The target was the bacterial divalent-cation tolerance protein CutA.

Target sequence: MLVVSCTVPSVEVAQAISRVVVMEGLCACVNQIPNVVSYYVYEGEFCEDEELLLLMKTSEQNYQALEARLKELHPYDVPEIIASPITEGSPEYLSWMKSTLK

Starting minibinder sequence: GKSALEIAYDAFLEENRSSSRRGRGKYRKLFEEVLAETGGDADRAIEYFEELIERHRREGNEDWVVVFATKMIKELRKLQ

All structures and effects on binding described here were computed, not measured, and are best read as plausible estimates.

## Design 1: S18Q, S20A, L35Y

In the binder's second helix, Ser18 rested against target Asp49, while Ser20 and Leu35 made no stable target contact. When S18Q, S20A and L35Y were introduced into the starting design, predicted binding improved, and this design became the incumbent.

Gln18 kept the Asp49 contact and added hydrogen bonds to target Tyr76 and the Glu50 backbone. Its longer amide side chain offered the likeliest explanation, since Ala20 and Tyr35 stayed off the interface, but no mutation was tested alone.

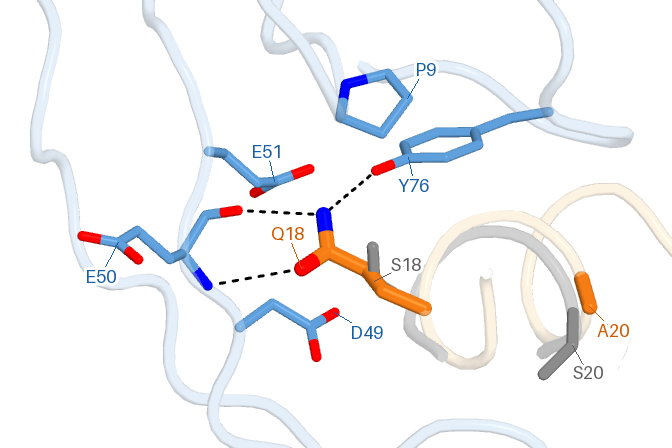
S18Q and S20A near target Pro9, Asp49, Glu50, Glu51 and Tyr76, with old side chains in gray, new ones in orange and target residues in blue. These views use one predicted model apiece and draw its polar contacts as dashes; the discussion ignores those that don't recur across predictions.

## Design 2: R22I, R24Y, G60Q, N61K

Binder Arg22 lay against target Tyr40, Tyr42 and Tyr76, hydrogen-bonding to Tyr40 and the backbones of Asp77 and Val78. Arg24 formed a salt bridge with target Glu43. In a binder loop, Gly60 grazed target Val20 and Asn61 hydrogen-bonded to target Arg69. Checked in silico, the four mutations looked like a major downgrade.

No reliable binding mode emerged. Branched, nonpolar isoleucine could not have reproduced the reach or side-chain hydrogen bonding of Arg22, although the other mutations may also have contributed.

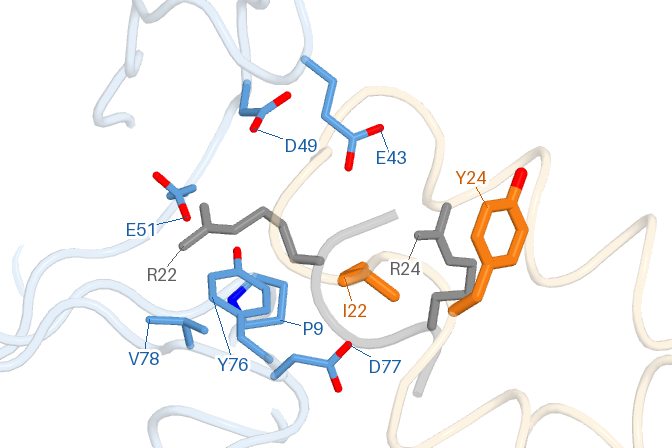
R22I and R24Y with target Glu43, Asp49, Glu51, Tyr76 and Asp77.

## Design 3: R24A, K26R, E62R

These mutations replaced Arg24, the partner of target Glu43; Glu62, a loop residue touching target Ala16; and Lys26. The lysine lay along target Pro75 and Tyr76, hydrogen-bonded to the backbones of Lys71, His74 and Tyr76, and bonded to Asp77 through its own backbone. The design was flagged as probably looser than the incumbent.

Ala24 traded the salt bridge for a backbone hydrogen bond to Asp77, Arg26 kept the hydrogen bonds but lost the packing, and Arg62 left the interface. Binder Ser19 also lost target Pro9. These losses apparently outweighed a new salt bridge from binder Arg22 to target Asp49.

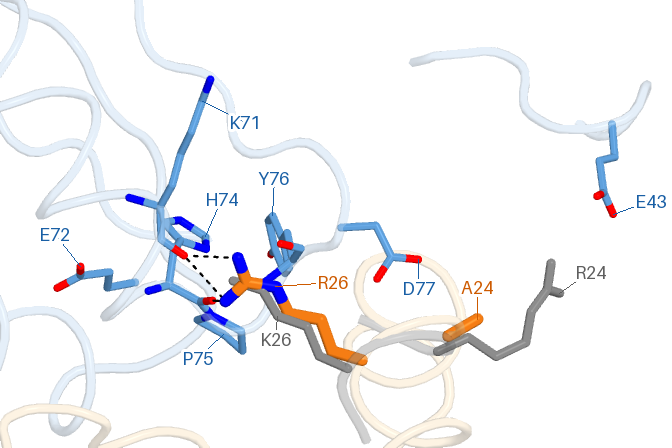
K26R and R24A with target Glu43, Lys71, His74, Pro75, Tyr76 and Asp77.

## Design 4: K26R, E62N

Here the binder's backbone-binding Lys26 was mutated together with Glu62, the neighbor of target Ala16. Introducing K26R and E62N into the incumbent weakened predicted binding.

Arg26 retained the lysine's contacts, while Asn62 only skimmed target Glu12 and Ala16. Binder Ser19 again lost Pro9, and binder Trp64 lost its backbone hydrogen bond to target Leu73. Both K26R designs fared worse, suggesting that the bulkier guanidinium shifted the fit, but both also altered position 62.

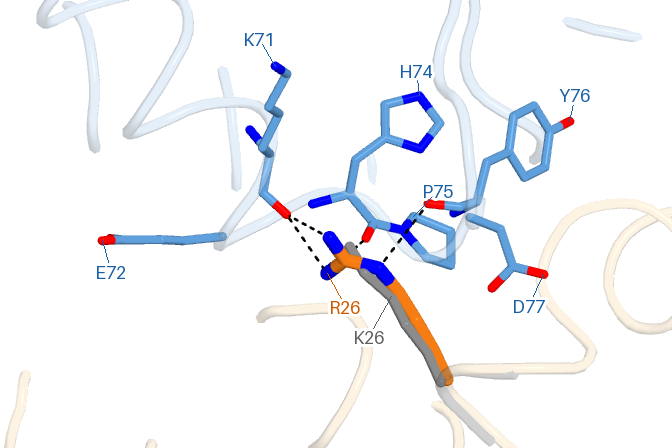
K26R with target Lys71, His74, Pro75, Tyr76 and Asp77.

## Design 5: Q18H, R22W, G23E, G60Y

Binder Gln18 contacted target Asp49, Glu50 and Tyr76, and Arg22 lay among the target tyrosines. Gly23 lightly touched target Pro75, Tyr76 and Asp77, as Gly60 did Val20. On computational evaluation, the combination appeared to be a severe setback.

The complex could not be modelled with confidence. Tryptophan removed the charge at position 22, and Glu23 placed an acid near Asp77 where there had been no side chain. Either could have disrupted docking.

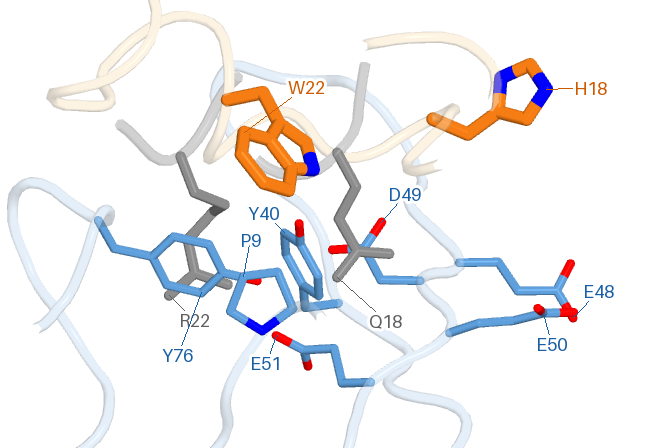
R22W and Q18H with target Tyr40, Asp49, Glu50, Glu51 and Tyr76.

## Design 6: S19E, R55E

Binder Ser19 touched target Pro9, whereas Arg55, in the third helix, had no lasting target contact. With S19E and R55E, predicted binding was probably indistinguishable from the incumbent's, and neither was kept.

Glu19 still touched Pro9 and Glu55 stayed clear of the target, consistent with neither new charge finding a partner.

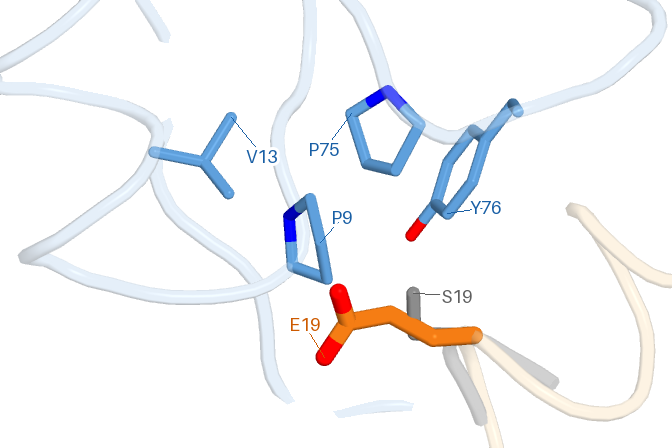
S19E with target Pro9, Val13, Pro75 and Tyr76.

## Design 7: Q18N, Y27V, G60W, W64H

Trp64, in the binder's fourth helix, covered target Leu73, His74 and Pro75 and hydrogen-bonded to the backbones of Glu72 and Leu73. Gln18 bonded to target Glu50 and Tyr76, Tyr27 brushed Pro75, and Gly60 brushed Val20. When all four were mutated, predicted binding was greatly weakened.

No dependable pose was found. Histidine offers much less nonpolar surface than tryptophan, which made W64H a plausible cause, though the shortened residues 18 and 27 and bulky Trp60 were also candidates.

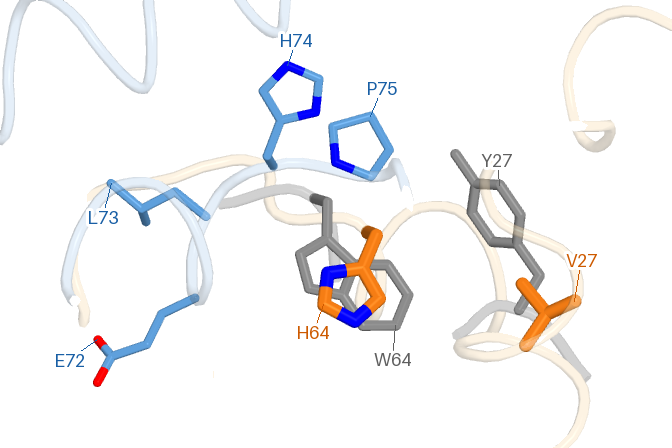
W64H and Y27V with target Glu72, Leu73, His74 and Pro75.

## Design 8: R24L, W64I

Binder Arg24 paired with target Glu43, and Trp64 spanned target Leu73 to Pro75. In silico, R24L with W64I looked like a large step down.

Again the binder could not be placed reliably. Because design 3 had stayed docked without Arg24, suspicion fell mainly on W64I. Isoleucine is hydrophobic but lacks the broad ring and hydrogen-bond donor of tryptophan.

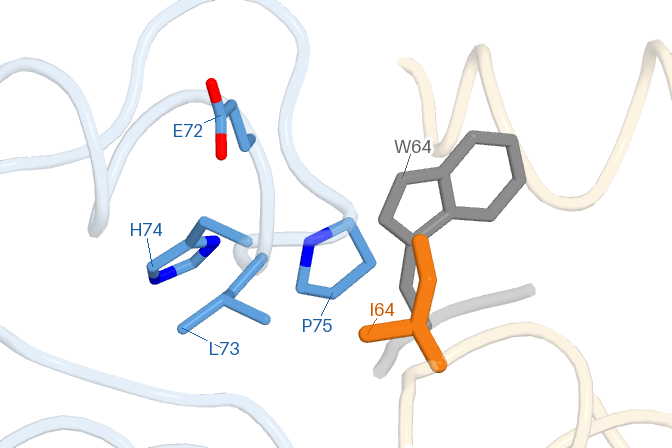
W64I with target Glu72, Leu73, His74 and Pro75.

## Design 9: S19E, E62Y

Binder Ser19 and Glu62 touched target Pro9 and Ala16, respectively. The S19E and E62Y pair was predicted to bind about as well as the incumbent and was not adopted.

Glu19 preserved the Pro9 contact. Tyr62 only glanced off target Ala16, Val20 and Leu73, perhaps burying too little of its ring to matter.

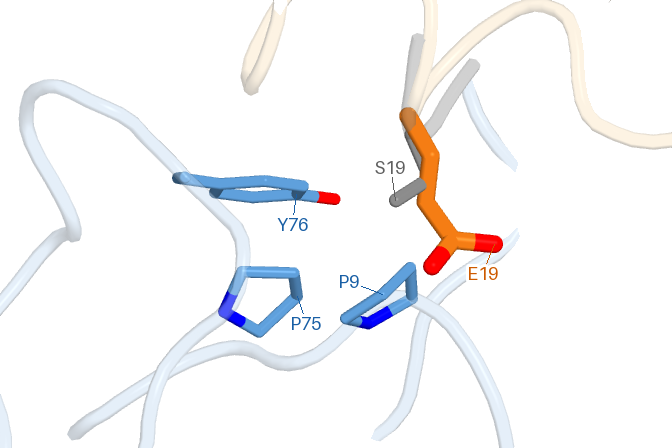
S19E with target Pro9, Pro75 and Tyr76.

## Design 10: R22Q, R24K, G60S

Binder Arg22 engaged the target tyrosines, Arg24 paired with Glu43, and Gly60 lay just within reach of Val20. Introducing R22Q, R24K and G60S sharply reduced predicted binding.

No credible complex was obtained. Lys24 conserved its charge, so the shorter, neutral Gln22 was the more obvious suspect. However, every design that mutated Gly60 also lost its pose, and a need for glycine in that loop could not be excluded.

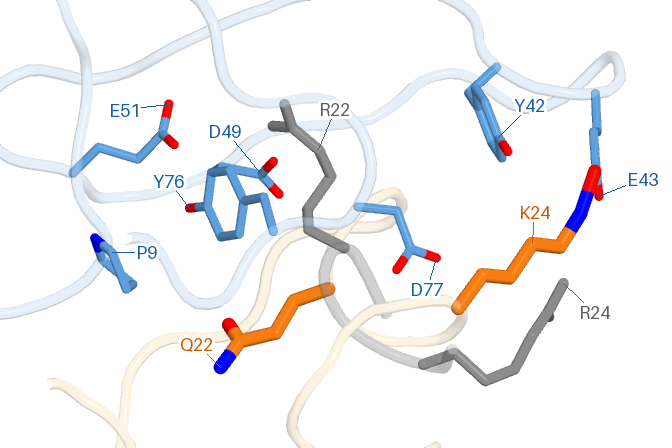
R22Q and R24K with target Tyr42, Glu43, Asp49, Glu51, Tyr76 and Asp77.

## Design 11: Q18I, R22L

Binder Gln18 hydrogen-bonded to target Glu50 and Tyr76, and Arg22 to Tyr40 and Val78. The calculation indicated that Q18I with R22L was a substantial downgrade.

Docking became uncertain, this time with Gly60 intact. Aliphatic side chains could supply none of those hydrogen bonds and were presumably a poor match for a surface edged by acids.

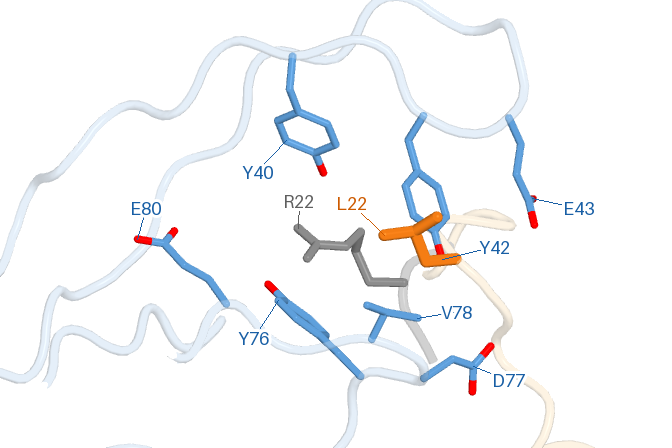
R22L, laid onto the incumbent's pose, with target Tyr40, Tyr42, Glu43, Tyr76, Asp77 and Val78.

## Design 12: R24E, G25M, Y27R, E62K

Binder Arg24 paired with target Glu43, the Gly25 backbone bonded to Asp77, Tyr27 grazed Pro75, and Glu62 touched Ala16. The design carrying all four mutations was flagged as probably much looser than the incumbent.

It yielded no trustworthy pose, despite retaining Arg22 and Trp64. R24E may have turned attraction to Glu43 into repulsion, but the cause could not be resolved.

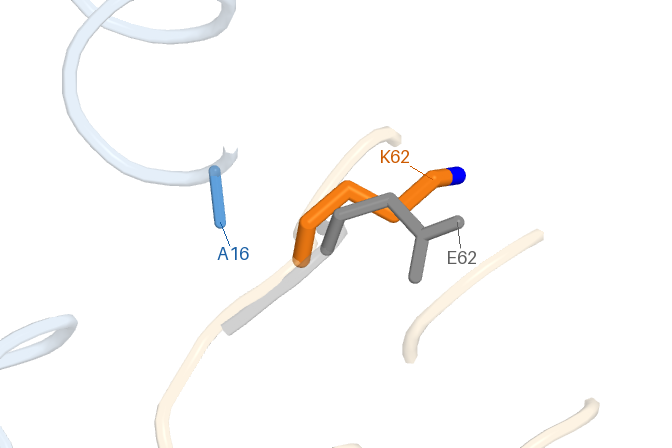
E62K with target Ala16.

## Design 13: R22K, E62R, D63F

Binder Arg22 lay against target Tyr40, Tyr42 and Tyr76, while loop residues Glu62 and Asp63 touched target Ala16 and Leu73, respectively. When R22K, E62R and D63F were introduced, predicted binding weakened.

Lys22 stayed against Tyr40 and Tyr76 and formed salt bridges with Asp49 and Glu51, but lost Tyr42 and the hydrogen bonds to Tyr40 and Val78. Arg62 scarcely reached target Glu72 and Leu73, and Phe63 moved onto Glu12 and Ala16. Binder Ser19 lost Pro9, and Trp64 lost its backbone bond to Leu73. The surviving pose suggested that lysine could partly stand in for arginine.

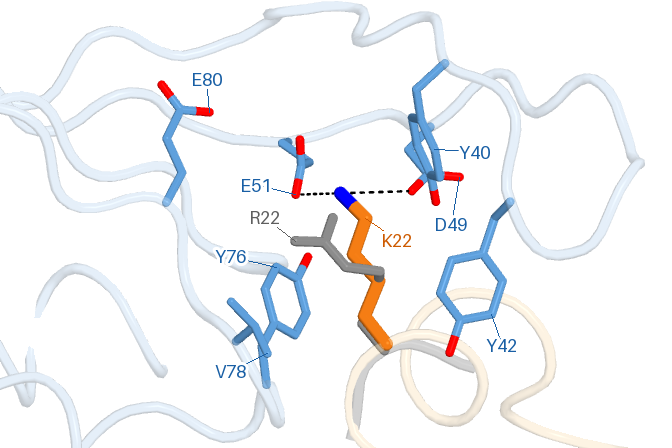
R22K with target Tyr40, Tyr42, Asp49, Glu51, Tyr76 and Val78.

## Design 14: R17P, S19E, E62Y, A69S

Binder Ser19 touched target Pro9 and Glu62 touched Ala16. Arg17 and Ala69, in the second and fourth helices, had no persistent target contacts. Checked in silico, this set looked like an upgrade, and it became the incumbent.

Glu19 and Tyr62 contacted Pro9 and Ala16, while Pro17 and Ser69 remained off the interface, so the contacts did not explain the gain. Since S19E with E62Y had been neutral in design 9, R17P or A69S probably contributed, perhaps through the binder's conformation.

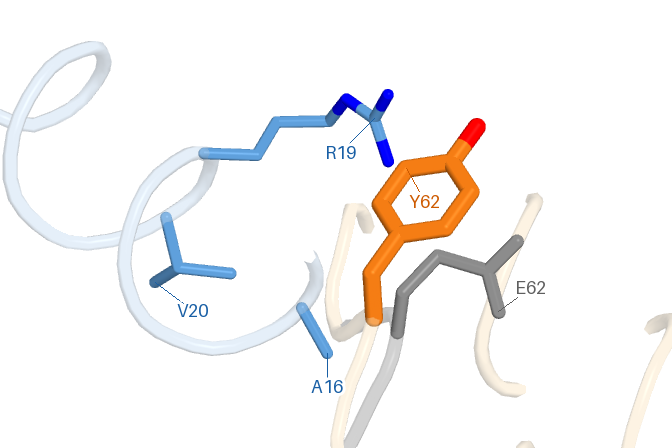
E62Y with target Ala16, Arg19 and Val20.

## Design 15: Q18E, R21M, V67I

Binder Gln18 touched target Asp49 and bonded to the Glu50 backbone. Arg21 formed a salt bridge with Asp49, hydrogen-bonded to Tyr40 and lay against Tyr42 and Cys47. Val67, in the fourth helix, rested on target Glu12 and Val13. The triple mutant was predicted to bind more loosely than the incumbent.

Glu18 kept its contacts but brought a negative charge close to Asp49. Met21 packed against Tyr40, Tyr42 and Cys47 without either polar interaction, and Ile67 matched the valine's contacts. Poorer charge complementarity around Asp49 was the likely cost, even though binder Arg22 picked up Tyr42.

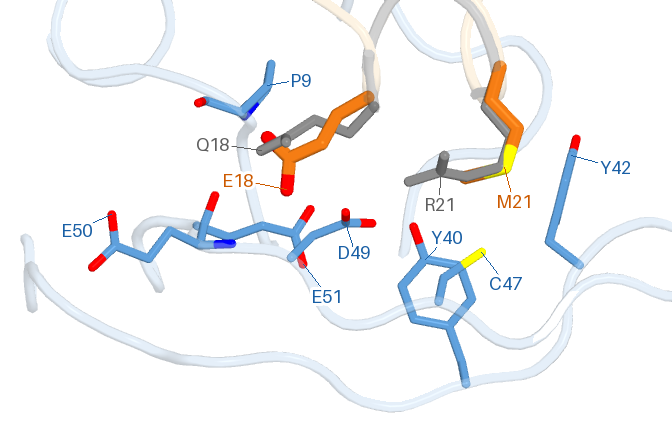
Q18E and R21M with target Tyr40, Tyr42, Cys47, Asp49 and Glu50.

## Design 16: N61A, V67I, K71Q

Binder Asn61 hydrogen-bonded to target Arg69, Val67 rested on Glu12 and Val13, and binder Lys71 brushed Ser10. Introducing N61A, V67I and K71Q left predicted binding essentially unchanged, and the incumbent stood.

Ala61 hardly touched Arg69, Gln71 left the interface, and Ile67 kept the same partners. Binder Gln18 gained packing against Glu50. The lost polar contacts therefore seemed to contribute little.

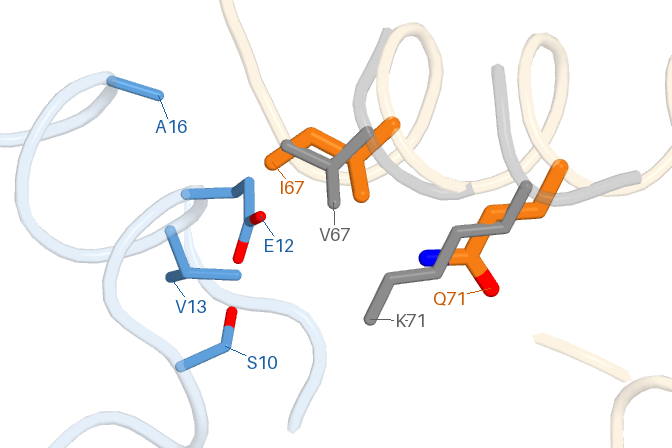
V67I and K71Q with target Ser10, Glu12, Val13 and Ala16.

## Design 17: L13A, G25D, E32D, A42L

Of these binder positions, only Gly25 consistently contacted the target, through a backbone hydrogen bond to Asp77. Computationally, the mutations made little net difference and were not retained.

Asp25 kept that bond and packed against Asp77, and the binder's Arg24 backbone also bonded to Asp77. These gains may have been offset by the adjacent negative charges. The other mutated residues stayed away from the target.

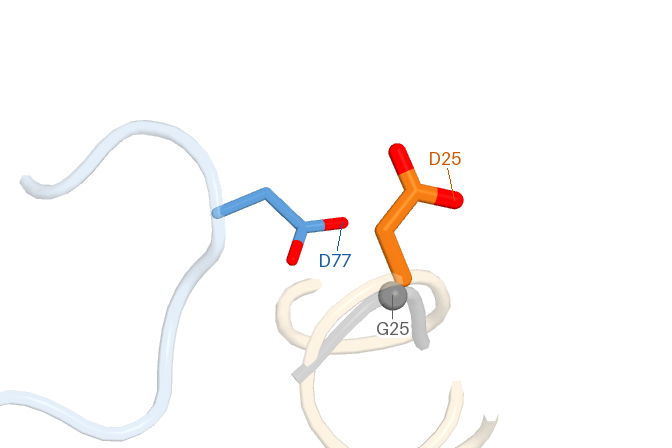
G25D with target Asp77.

## Design 18: Q18P, G25D

Binder Gln18 contacted target Asp49 and the Glu50 backbone, and the Gly25 backbone bonded to Asp77. The design with Q18P and G25D was flagged as probably tighter than the incumbent and replaced it.

Pro18 gave up the hydrogen bond but packed against both Asp49 and Tyr76. Asp25 and Arg24 engaged Asp77 as in design 17. Binder Tyr62 gained target Val20, while Trp64 lost its bond to Glu72. Because G25D had appeared in a neutral design, Q18P was the likelier contributor, possibly by setting a rigid ring against Tyr76, but it was not tested alone.

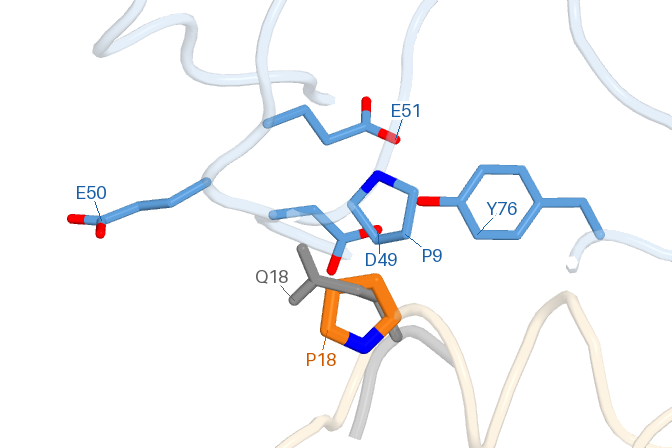
Q18P with target Pro9, Asp49, Glu50, Glu51 and Tyr76.

## Design 19: E19L, R22M, Y27F

Binder Glu19 touched target Pro9, and Tyr27 touched Pro75. Arg22 lay against Tyr40 and Tyr76, with a salt bridge to Glu51 and a backbone bond to Asp77. When E19L, R22M and Y27F were introduced, predicted binding fell markedly.

Leu19 extended its contacts to Pro75 and Tyr76, and Phe27 stayed on Pro75. Met22 packed against Tyr40, Tyr42 and Tyr76 and kept the backbone bond, but not the salt bridge. Elsewhere in the binder, Arg21 gained a backbone bond to Tyr42, but Pro18 lost Tyr76, Lys26 lost Pro75 and Tyr62 lost Val20. Nonpolar contact apparently could not make up for the missing charge and altered fit.

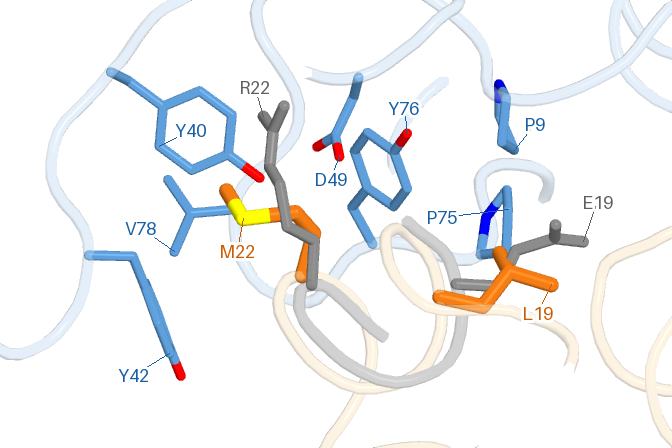
R22M and E19L with target Pro9, Tyr40, Tyr42, Asp49, Pro75 and Tyr76.

## Outcome and target preferences

Design 18 was the best overall, with a confidently modelled interface and much better predicted binding than the starting design. It carried R17P, S18P, S19E, S20A, G25D, L35Y, E62Y and A69S.

Final sequence: GKSALEIAYDAFLEENPPEARRGRDKYRKLFEEVYAETGGDADRAIEYFEELIERHRREGNYDWVVVFSTKMIKELRKLQ

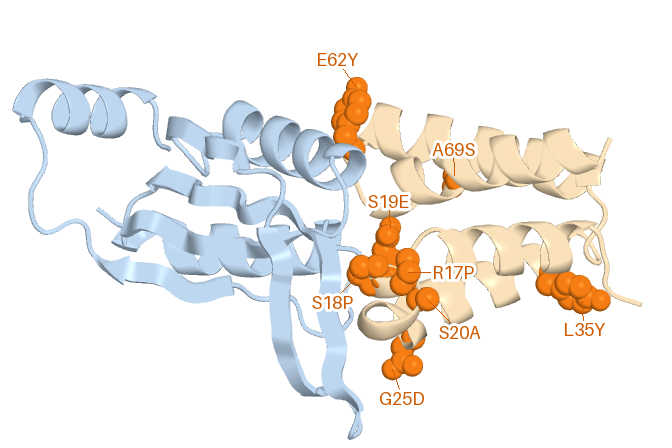
The final complex, with the target in pale blue, the binder in pale orange and side chains that differ from the start as orange spheres.

The predictions favored long, positively charged binder side chains against the target's tyrosines and neighboring acids. Arg21 and Arg22 combined packing on Tyr40, Tyr42 and Tyr76 with salt bridges to Asp49 and Glu51, and Arg24 paired with Glu43. Every design replacing Arg22 fared worse, least so with lysine, although other mutations always accompanied the change.

Along target residues 71 to 77, the predictions favored lysine at binder position 26 to bond to the exposed backbone, and tryptophan at 64 to cover Leu73, His74 and Pro75. Binder backbone bonds from positions 22 and 24 to 26 held Asp77. Proline or glutamine suited position 18, while positions 19, 61, 67 and 71 appeared more tolerant, and tyrosine was accommodated at 62.

The predictions argued against removing positive charge from binder positions 21 and 22, placing an acid beside target Asp49, exchanging Lys26 for arginine, or shrinking Trp64. Gly60 seemed safest left alone, though its role was never isolated.